Designing a minibinder against a nuclear transport factor 2 family protein

The site on this protein from a Solirubrobacterales bacterium posed the problem of covering a broad, chemically mixed surface. Aliphatic and aromatic side chains on its strands lay among charged residues and loops rich in glycine and serine, so a binder had to bury nonpolar groups without stranding polar ones. The starting design was a helical minibinder of 79 residues. All structures and effects on binding described here were computed, and none has been tested experimentally.

Target sequence: MTTASIENGLVGAWNAQVTFVEGAREGETESVLLTFLADGVVVHADRIPVFNGQLPRGIGEWAGESDRFSYWFNVVLNEPSGRPTHVVYVHGQGTLAADGTKFTASGGGEVYGSSGELLFANRANVEASRAPFMNRARESCGH

Starting binder: PPEEIFFEIYFLHDDLFRQYYRRVYGIDDEEAEAAFDEEDFEADLEDLRRFFQSPEVRRELRIFNRHAREFRALAAEAR

Folding the sequences together gives this model.
Amino acid sequence: MTTASIENGLVGAWNAQVTFVEGAREGETESVLLTFLADGVVVHADRIPVFNGQLPRGIGEWAGESDRFSYWFNVVLNEPSGRPTHVVYVHGQGTLAADGTKFTASGGGEVYGSSGELLFANRANVEASRAPFMNRARESCGH
Amino acid sequence: PPEEIFFEIYFLHDDLFRQYYRRVYGIDDEEAEAAFDEEDFEADLEDLRRFFQSPEVRRELRIFNRHAREFRALAAEAR
């Protein structure tokens, strides 16, 4: 990685539909928000509460060149008490559509218990479209 | 030992999100936990950009990622 990246094309927030195609969750779908930042950071949030009524949050990195990119991030899952129980490693490879409005990706996730045991792994396909720009949070958080 | 690294991953992950709420929303950790809902995390793209441009935040993220890689490597060795 030395010169080209897709920072201008991928940077921003994306509504992603995740379809699990292998593993314990085969056939399930999730709606998530993926936000790619210009300096190689990716932030993940589920839009649907899936654990203890809280939205799991993920943080990681991405890299890309031309119309192709990869991402990888980790999510820590907790019990209702707040006790951490799992780390999920999520990773994928994707292709940005020529008009920059959509991407597809494929990859998976690995769920580890606190003792380092791999509990299960899954595979998933991702289809995403740009999310509306959320640039007015400051006004809503004002007085 | 894998469990020790697991808790380091957790502490850094938790600290990063607590810092985000404190710096971006100006609220303490208890308020952030009480006020969170799915809409609160859809923070302004510019706020996220500024947060992750902080050298201290970037350092914590690098440490977090390193520990996560070590954790997975140890899990693979145990197989």

Each variant was made from the best design so far, called the parent sequence, and compared with it. Mutations were always in the binder.

1. E38Q/F52L/L61F/A68Q. Glu38 had no steady contact, Phe52 covered target Leu37, Val41, Val43 and Ile59, Leu61 touched target Val41 and Ile59, and Ala68 grazed target Asn74. In this binder, the mutations were predicted to reduce binding greatly. Leu52 lost target Val43 and Ile59, while Phe61 extended to target Gly60 and Glu61, and Gln68 hydrogen-bonded to target Asn74. The pose shifted and binder Arg58 lost its salt bridge, perhaps because redistributing bulk unseated the helices.

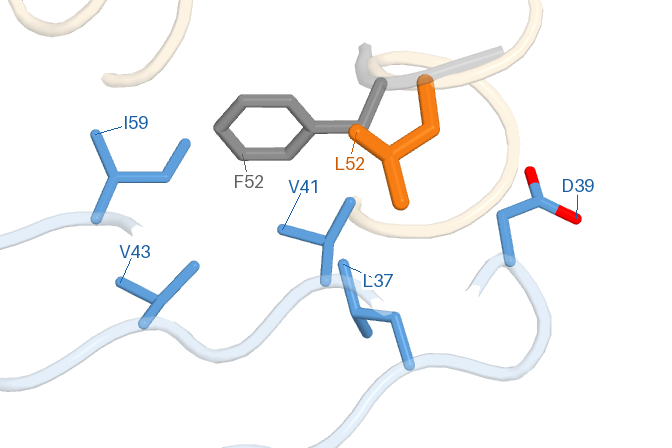
F52L beside target Leu37, Val41, Val43 and Ile59, with the old side chain gray, the new one orange and target residues blue. Throughout, dashed lines are the polar contacts of just the one model drawn; a bond that most other predictions lack is treated as absent in the text.

2. E3Y/L45V. Glu3 brushed target Ser114, and Leu45 rested on target Gly12 and Phe133. In terms of predicted binding, the pair left the binder on par with the parent sequence, which was kept. Tyr3 remained peripheral, and Val45 only skimmed target Ala13, Thr35 and Leu37. The reach of leucine toward target Phe133 seemed dispensable.

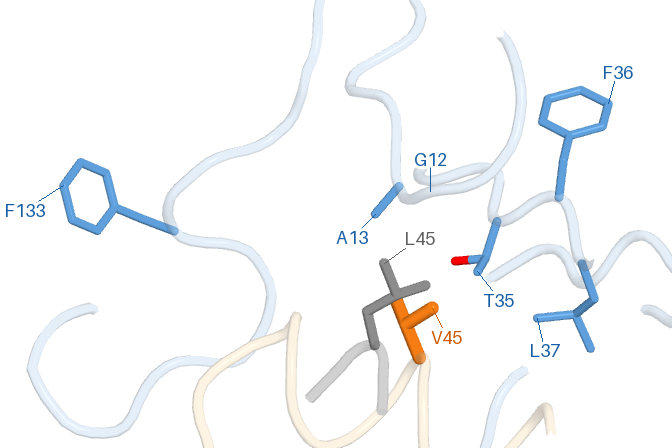
L45V near target Gly12, Ala13, Thr35, Leu37 and Phe133.

3. F6S/F71M. Phe6 lay across target Pro84, Thr85, His86, Val87 and Ser114, and Phe71 met target Val87, Tyr112 and Gly116. Compared with the parent sequence, this variant was predicted to have much lower affinity. Met71 kept the same partners, but Ser6 offered only a hydrogen bond to the backbone of target Gly116, and the pose moved. Removing both rings around target Val87 probably sacrificed too much nonpolar surface.

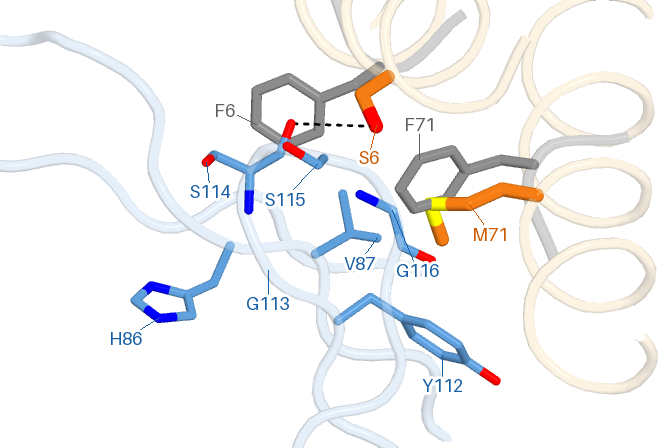
F6S and F71M around target His86, Val87, Tyr112, Ser114 and Gly116.

4. F6S/Y10L/L45T/F52I. Phe6 and Tyr10 shared target Pro84, with Tyr10 also on target Val76. Leu45 touched target Gly12 and Phe133, and Phe52 covered the patch around target Val41. With these mutations, modeled binding appeared sharply diminished. No reliable pose emerged, so new contacts could not be read. Losing aromatic rings from separate parts of the interface was a plausible cause.

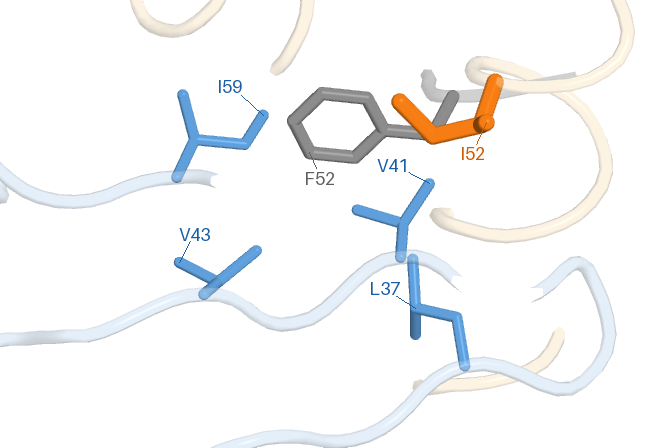
F52I with target Leu37, Val41, Val43 and Ile59.

5. F6Y/A75Q. Phe6 occupied the stretch from target Pro84 to Val87, and Ala75 sat against target Tyr112 and Gly116. The computed verdict was greatly reduced binding. Tyr6 kept most of its packing and hydrogen-bonded to the backbone of target Pro84, Thr85 and His86, while Gln75 retained alanine's partners. These contacts did not explain the loss, although burying polar groups can cost more in shed water than hydrogen bonds repay.

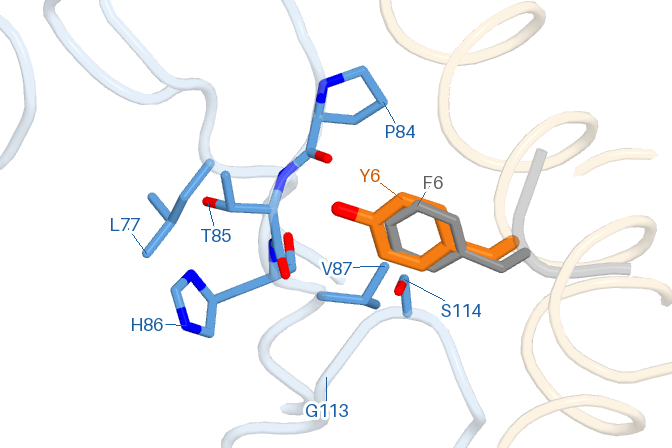
F6Y alongside target Pro84, Thr85, His86, Val87 and Ser114.

6. I9V/L16D/D37G/R58Y. Ile9 lightly touched target Val76 and Val87, Leu16 met target Ile59, Asp37 had no regular partner, and Arg58 formed a salt bridge with target Asp39. When these were tried, binding dropped steeply, per the model. The binder's placement was uncertain. A carboxylate near target Ile59, removal of the salt bridge and a helix-weakening glycine were all possible liabilities.

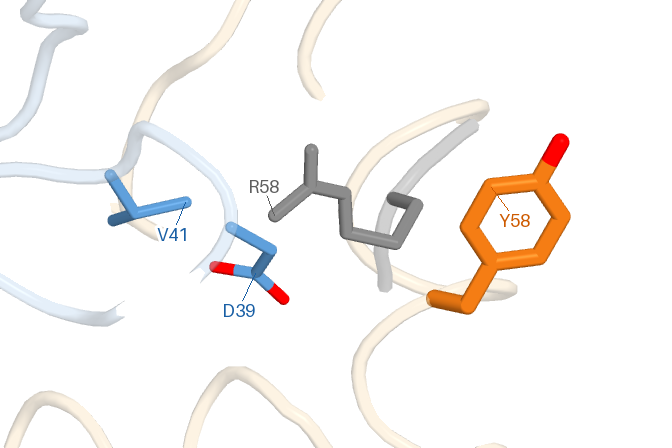
R58Y near target Asp39 and Val41, with the variant superimposed on the earlier design's pose.

7. F6E/F17Y. Phe6 covered target Pro84 through Val87, and Phe17 leaned on target Arg57 and Ile59. In this binder, the pair was expected to weaken binding severely. The model found no dependable arrangement. A charged glutamate seemed a poor substitute for a ring on proline and valine, though the added hydroxyl at binder position 17 may also have contributed.

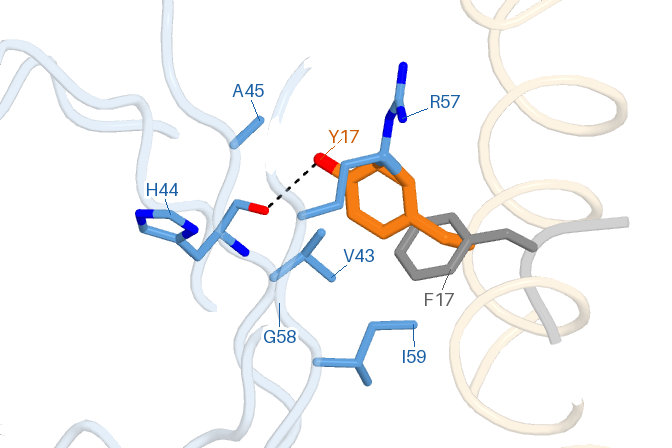
F17Y among target Val43, Ala45, Arg57 and Ile59.

8. Y10I/H13L/F71Y/R72T. Tyr10 touched target Val76 and Pro84, and His13 hydrogen-bonded to the backbone of target Arg57. Phe71 met target Val87, Tyr112 and Gly116, while Arg72 bonded to target Asn74 and lay along target Tyr89 and Tyr112. For predicted binding, the variant was far inferior to the parent sequence. Ile10 kept its partners, but Leu13 and Thr72 lost their predecessors' hydrogen bonds. Tyr71 left target Val87 and bonded to the backbone of target Gly113 and Gly116, which apparently did not compensate.

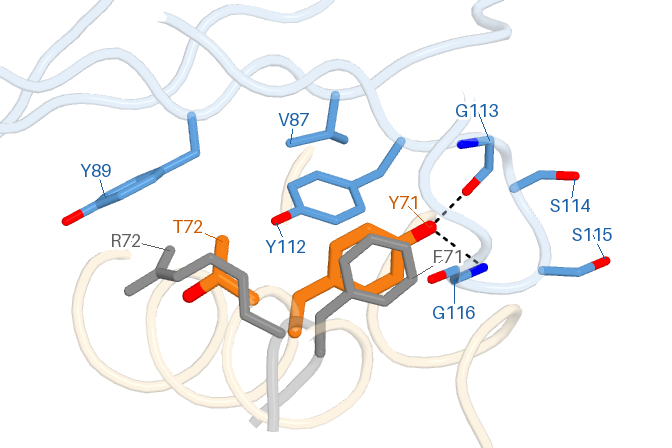
F71Y and R72T beside target Val87, Tyr89, Tyr112, Gly113 and Gly116.

9. D47E/A68K. Asp47 grazed target Ala137 and Arg138, and Ala68 just reached target Asn74. Relative to the parent sequence, the pair was predicted to cut affinity heavily. No trustworthy pose was obtained. Since D47E conserved charge, lysine was the likelier cause: a lightly touching alanine can mark a gap too narrow for a long side chain, as the glutamine in variant 1 may also have shown.

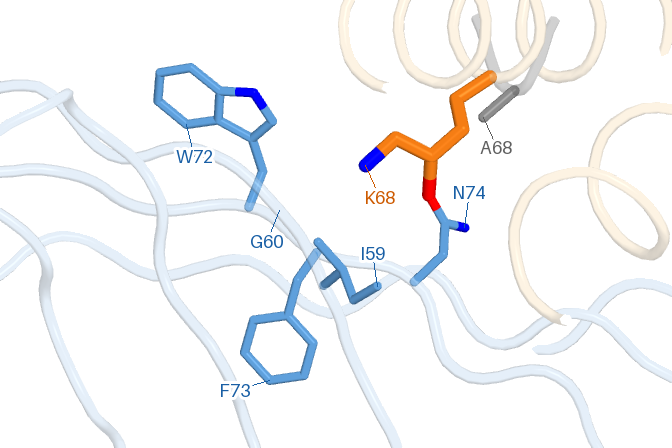
A68K near target Ile59, Trp72 and Asn74.

10. Y10L/D44T/F52L/R72S. Tyr10 rested on target Val76 and Pro84, and Phe52 on the patch around target Val41. Asp44 hydrogen-bonded to the backbone of target Asn135, and Arg72 to target Asn74. In the presence of these mutations, computed binding appeared much weaker. The complex could not be modeled with confidence. As in variant 4, the rings at binder positions 10 and 52 were both gone, here with polar contacts also at risk.

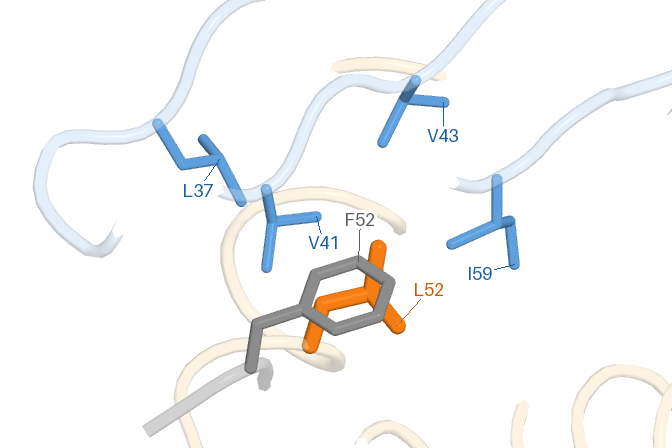
F52L facing target Leu37, Val41, Val43 and Ile59.

11. Y10W/R79Y. Tyr10 lay on target Val76 and Pro84, and the terminal Arg79 brushed target Leu118. The model's verdict was essentially unchanged binding, and the parent sequence stayed. Trp10 held the same partners, and Tyr79 settled against target Glu117. Alongside the leucine and isoleucine variants, this suggested that binder position 10 suited an aromatic ring, with room for a larger one.

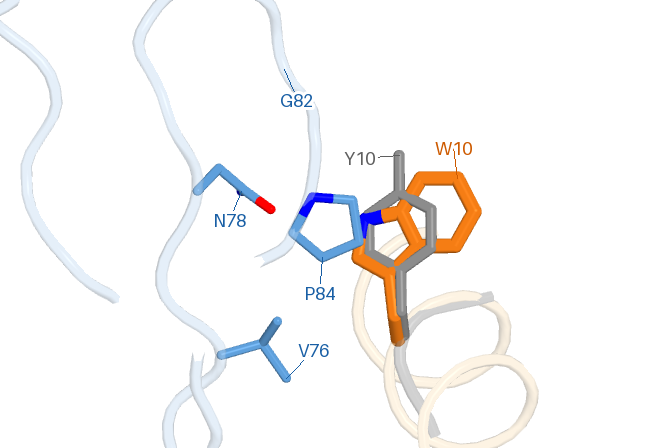
Y10W with target Val76, Asn78, Gly82 and Pro84.

12. A43L/A78L. Ala43, in a binder loop, skimmed target Met134, and Ala78 in the last helix had no lasting contact. With both leucines in place, binding rose, per the model. Leu43 reached target Val43, and Leu78 lay against target Gly116. Filling unused space with nonpolar side chains presumably outweighed the contacts lost, including the hydrogen bond from binder Arg72 to target Asn74. Neither mutation was tested alone, and both were carried into the new parent sequence.

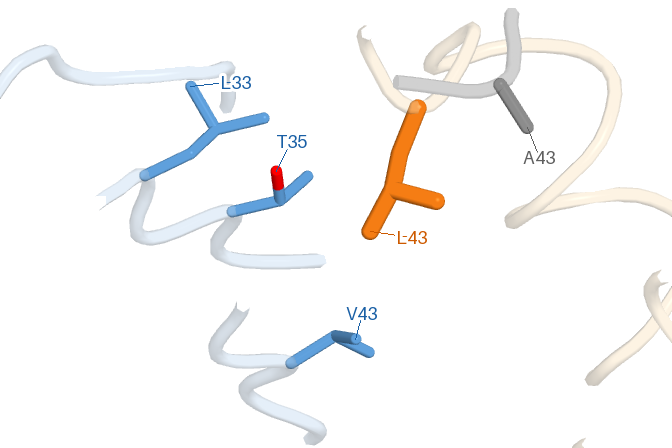
A43L beside target Leu33, Thr35 and Val43.

13. R50A/A75R. Arg50 had no steady partner on the target, whereas Ala75 fitted against target Tyr112 and Gly116. In this binder, the mutations were predicted to reduce binding substantially. Ala50 stayed out of contact. Arg75 extended to target Glu117, but binder Leu78 came away from target Gly116. The long side chain may have propped the helix off the target loop.

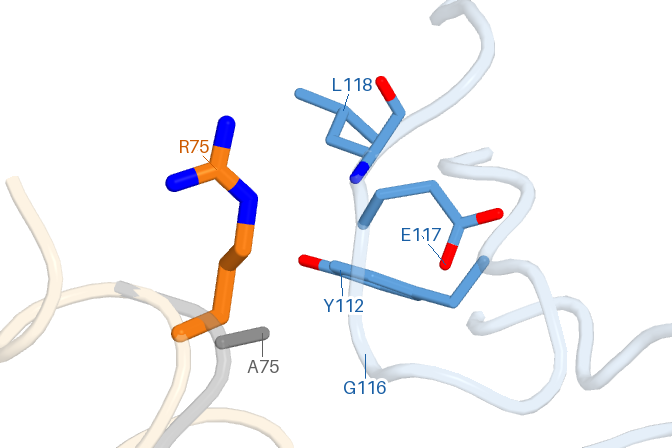
A75R near target Tyr112, Gly116, Glu117 and Leu118.

14. D40Q/A75M. Asp40 made no regular contact, and Ala75 adjoined target Tyr112 and Gly116. In expected binding, this variant was inferior to the parent sequence. Gln40 found no partner and Met75 kept alanine's, but binder Leu78 again lost target Gly116. Glutamine, arginine and methionine at binder position 75 had all accompanied losses, suggesting a size limit, with nonpolar bulk perhaps less costly.

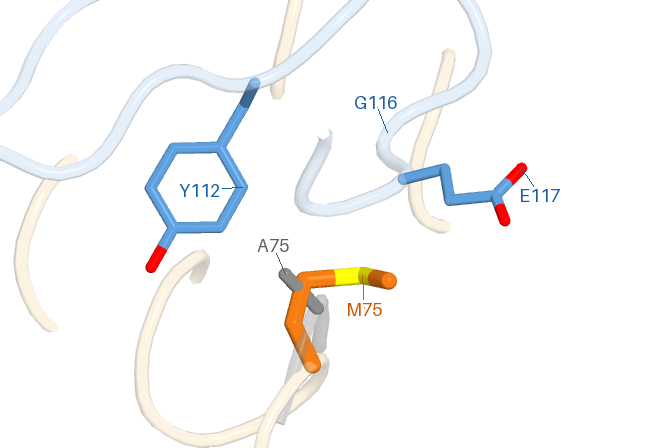
A75M against target Tyr112, Gly116 and Glu117.

15. D40M/E42Y. Neither of the binder loop residues Asp40 and Glu42 consistently touched the target. Compared with the parent sequence, the pair was predicted to preserve affinity, and it was not adopted. Met40 remained free, Tyr42 met target Leu33, and binder Asp37 gained a salt bridge with target Arg57. These additions may have been too exposed to matter.

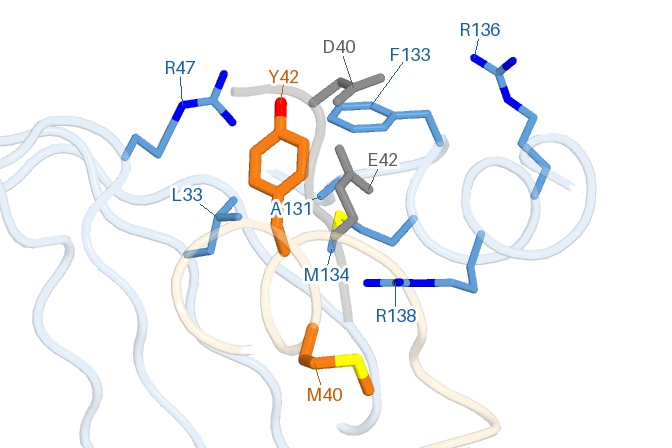
E42Y and D40M near target Leu33, Arg47, Phe133 and Met134.

16. P2A/L45A/N65I/R79Q. Pro2 touched target Ser115, Leu45 target Gly12 and Phe133, Asn65 target Glu61, and Arg79 target Leu118. With these mutations, modeled binding appeared enhanced. Ala2 kept its partner, and Ala45 made only light contacts. Ile65 added packing on target Trp72, as did binder Ala68, and Gln79 hydrogen-bonded to the backbone of target Gly116 and Leu118. Covering the indole and securing the loop were plausible gains, though they could not be separated. All four mutations entered the parent sequence.

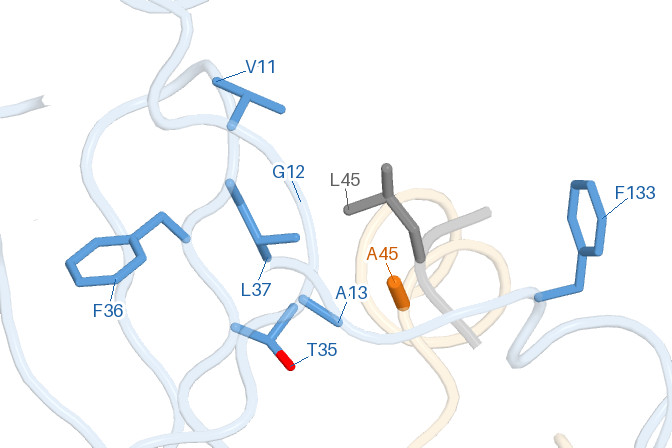
L45A among target Gly12, Ala13, Thr35, Leu37 and Phe133.

17. E46R/F71A. Glu46 had no steady contact, and Phe71 spanned target Val87, Tyr112 and Gly116. The predicted verdict was a large loss of binding. Arg46 reached target Phe133, but Ala71 lost hold of the target. Binder Phe6 moved toward target Tyr112 and Gly116, abandoning target Pro84, Thr85 and His86. It appeared to slip into the vacancy, suggesting that the two rings normally held each other in place.

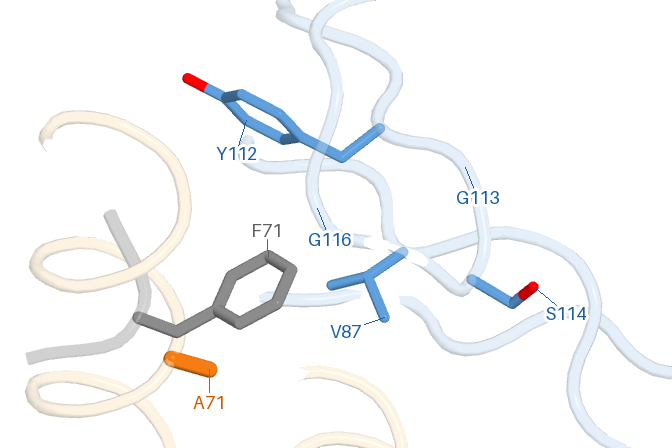
F71A beside target Val87, Tyr112 and Gly116.

18. A45E/E46D/I65V/A68K. Ala45 skimmed target Ala13, Thr35, Leu37 and Met134, and Glu46 was unengaged. Ile65 and Ala68 shared target Trp72, with Ile65 also on target Glu61. On trying this set, computed binding fell sharply. No convincing pose resulted. A68K recurred from variant 9, again suggesting crowding, though a new charge facing the largely nonpolar surroundings of binder position 45 could also have been responsible.

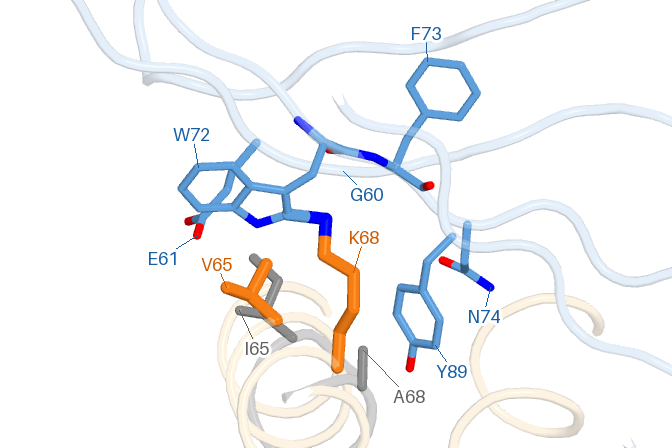
A68K and I65V around target Glu61, Trp72, Asn74 and Tyr89.

19. E3S/E46N/I65K/R72V. Glu3 touched target Ser114, Glu46 had no partner, Ile65 met target Glu61 and Trp72, and Arg72 lay along target Trp72 and Tyr89. In this binder, the mutations were predicted to reduce binding. Lys65 kept its packing and formed a salt bridge with target Glu61, but Val72 lost target Trp72 and Ser3 made only glancing contact. The new ion pair apparently did not repay the thinner coverage.

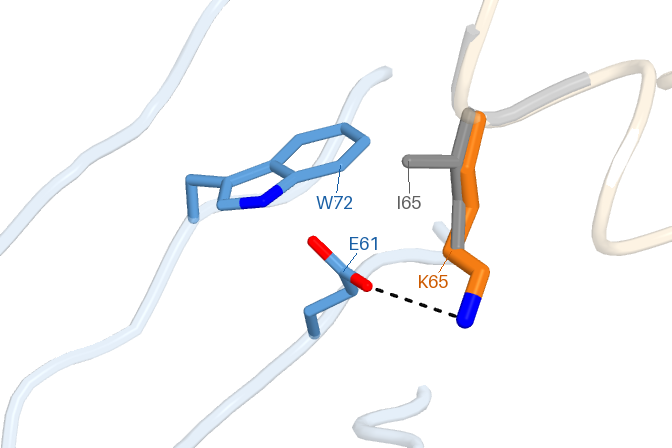
I65K with target Glu61 and Trp72.

The best design overall was variant 16, which carried P2A/A43L/L45A/N65I/A78L/R79Q relative to the start. It was predicted to bind better than the starting design, and its interface was modeled with confidence.

Final binder: PAEEIFFEIYFLHDDLFRQYYRRVYGIDDEEAEAAFDEEDFELDAEDLRRFFQSPEVRRELRIFIRHAREFRALAAELQ

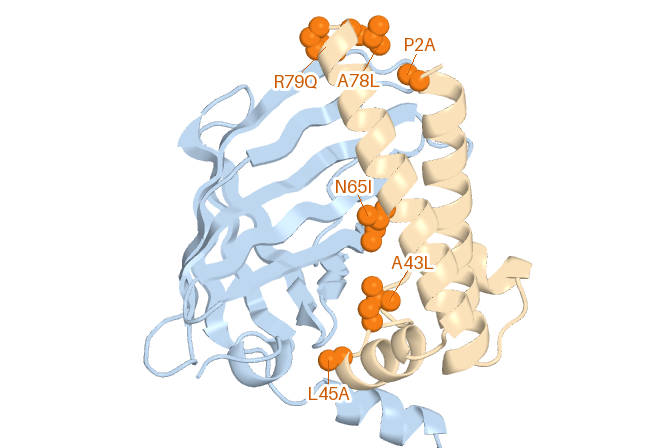
The whole final complex, with the target pale blue, the binder pale orange and side chains that differ from the start as orange spheres.

Because mutations always came in groups, the preferences at single positions remained inferences. The predictions favored a binder anchored by aromatic rings: Phe6 and Phe71 around target Val87, tyrosine or tryptophan at position 10 on target Val76 and Pro84, and Phe52 over target Leu37, Val41 and Ile59. They also favored retaining binder His13 for the backbone of target Arg57, binder Arg58 for target Asp39, and the long Arg72 along target Trp72 and Tyr89.

Predicted gains came with nonpolar side chains at binder positions 43, 65 and 78, which finally lay against target Arg57, Trp72 and Gly116, respectively, and with a terminal glutamine that bonded to the target's backbone. Alanine was favored at binder positions 68 and 75, and position 45 accepted alanine, valine or leucine. The changes to avoid, by these predictions, were removing the anchoring rings or making them more polar, enlarging the two close-fitting alanines, and trading nonpolar packing for an extra hydrogen bond or salt bridge.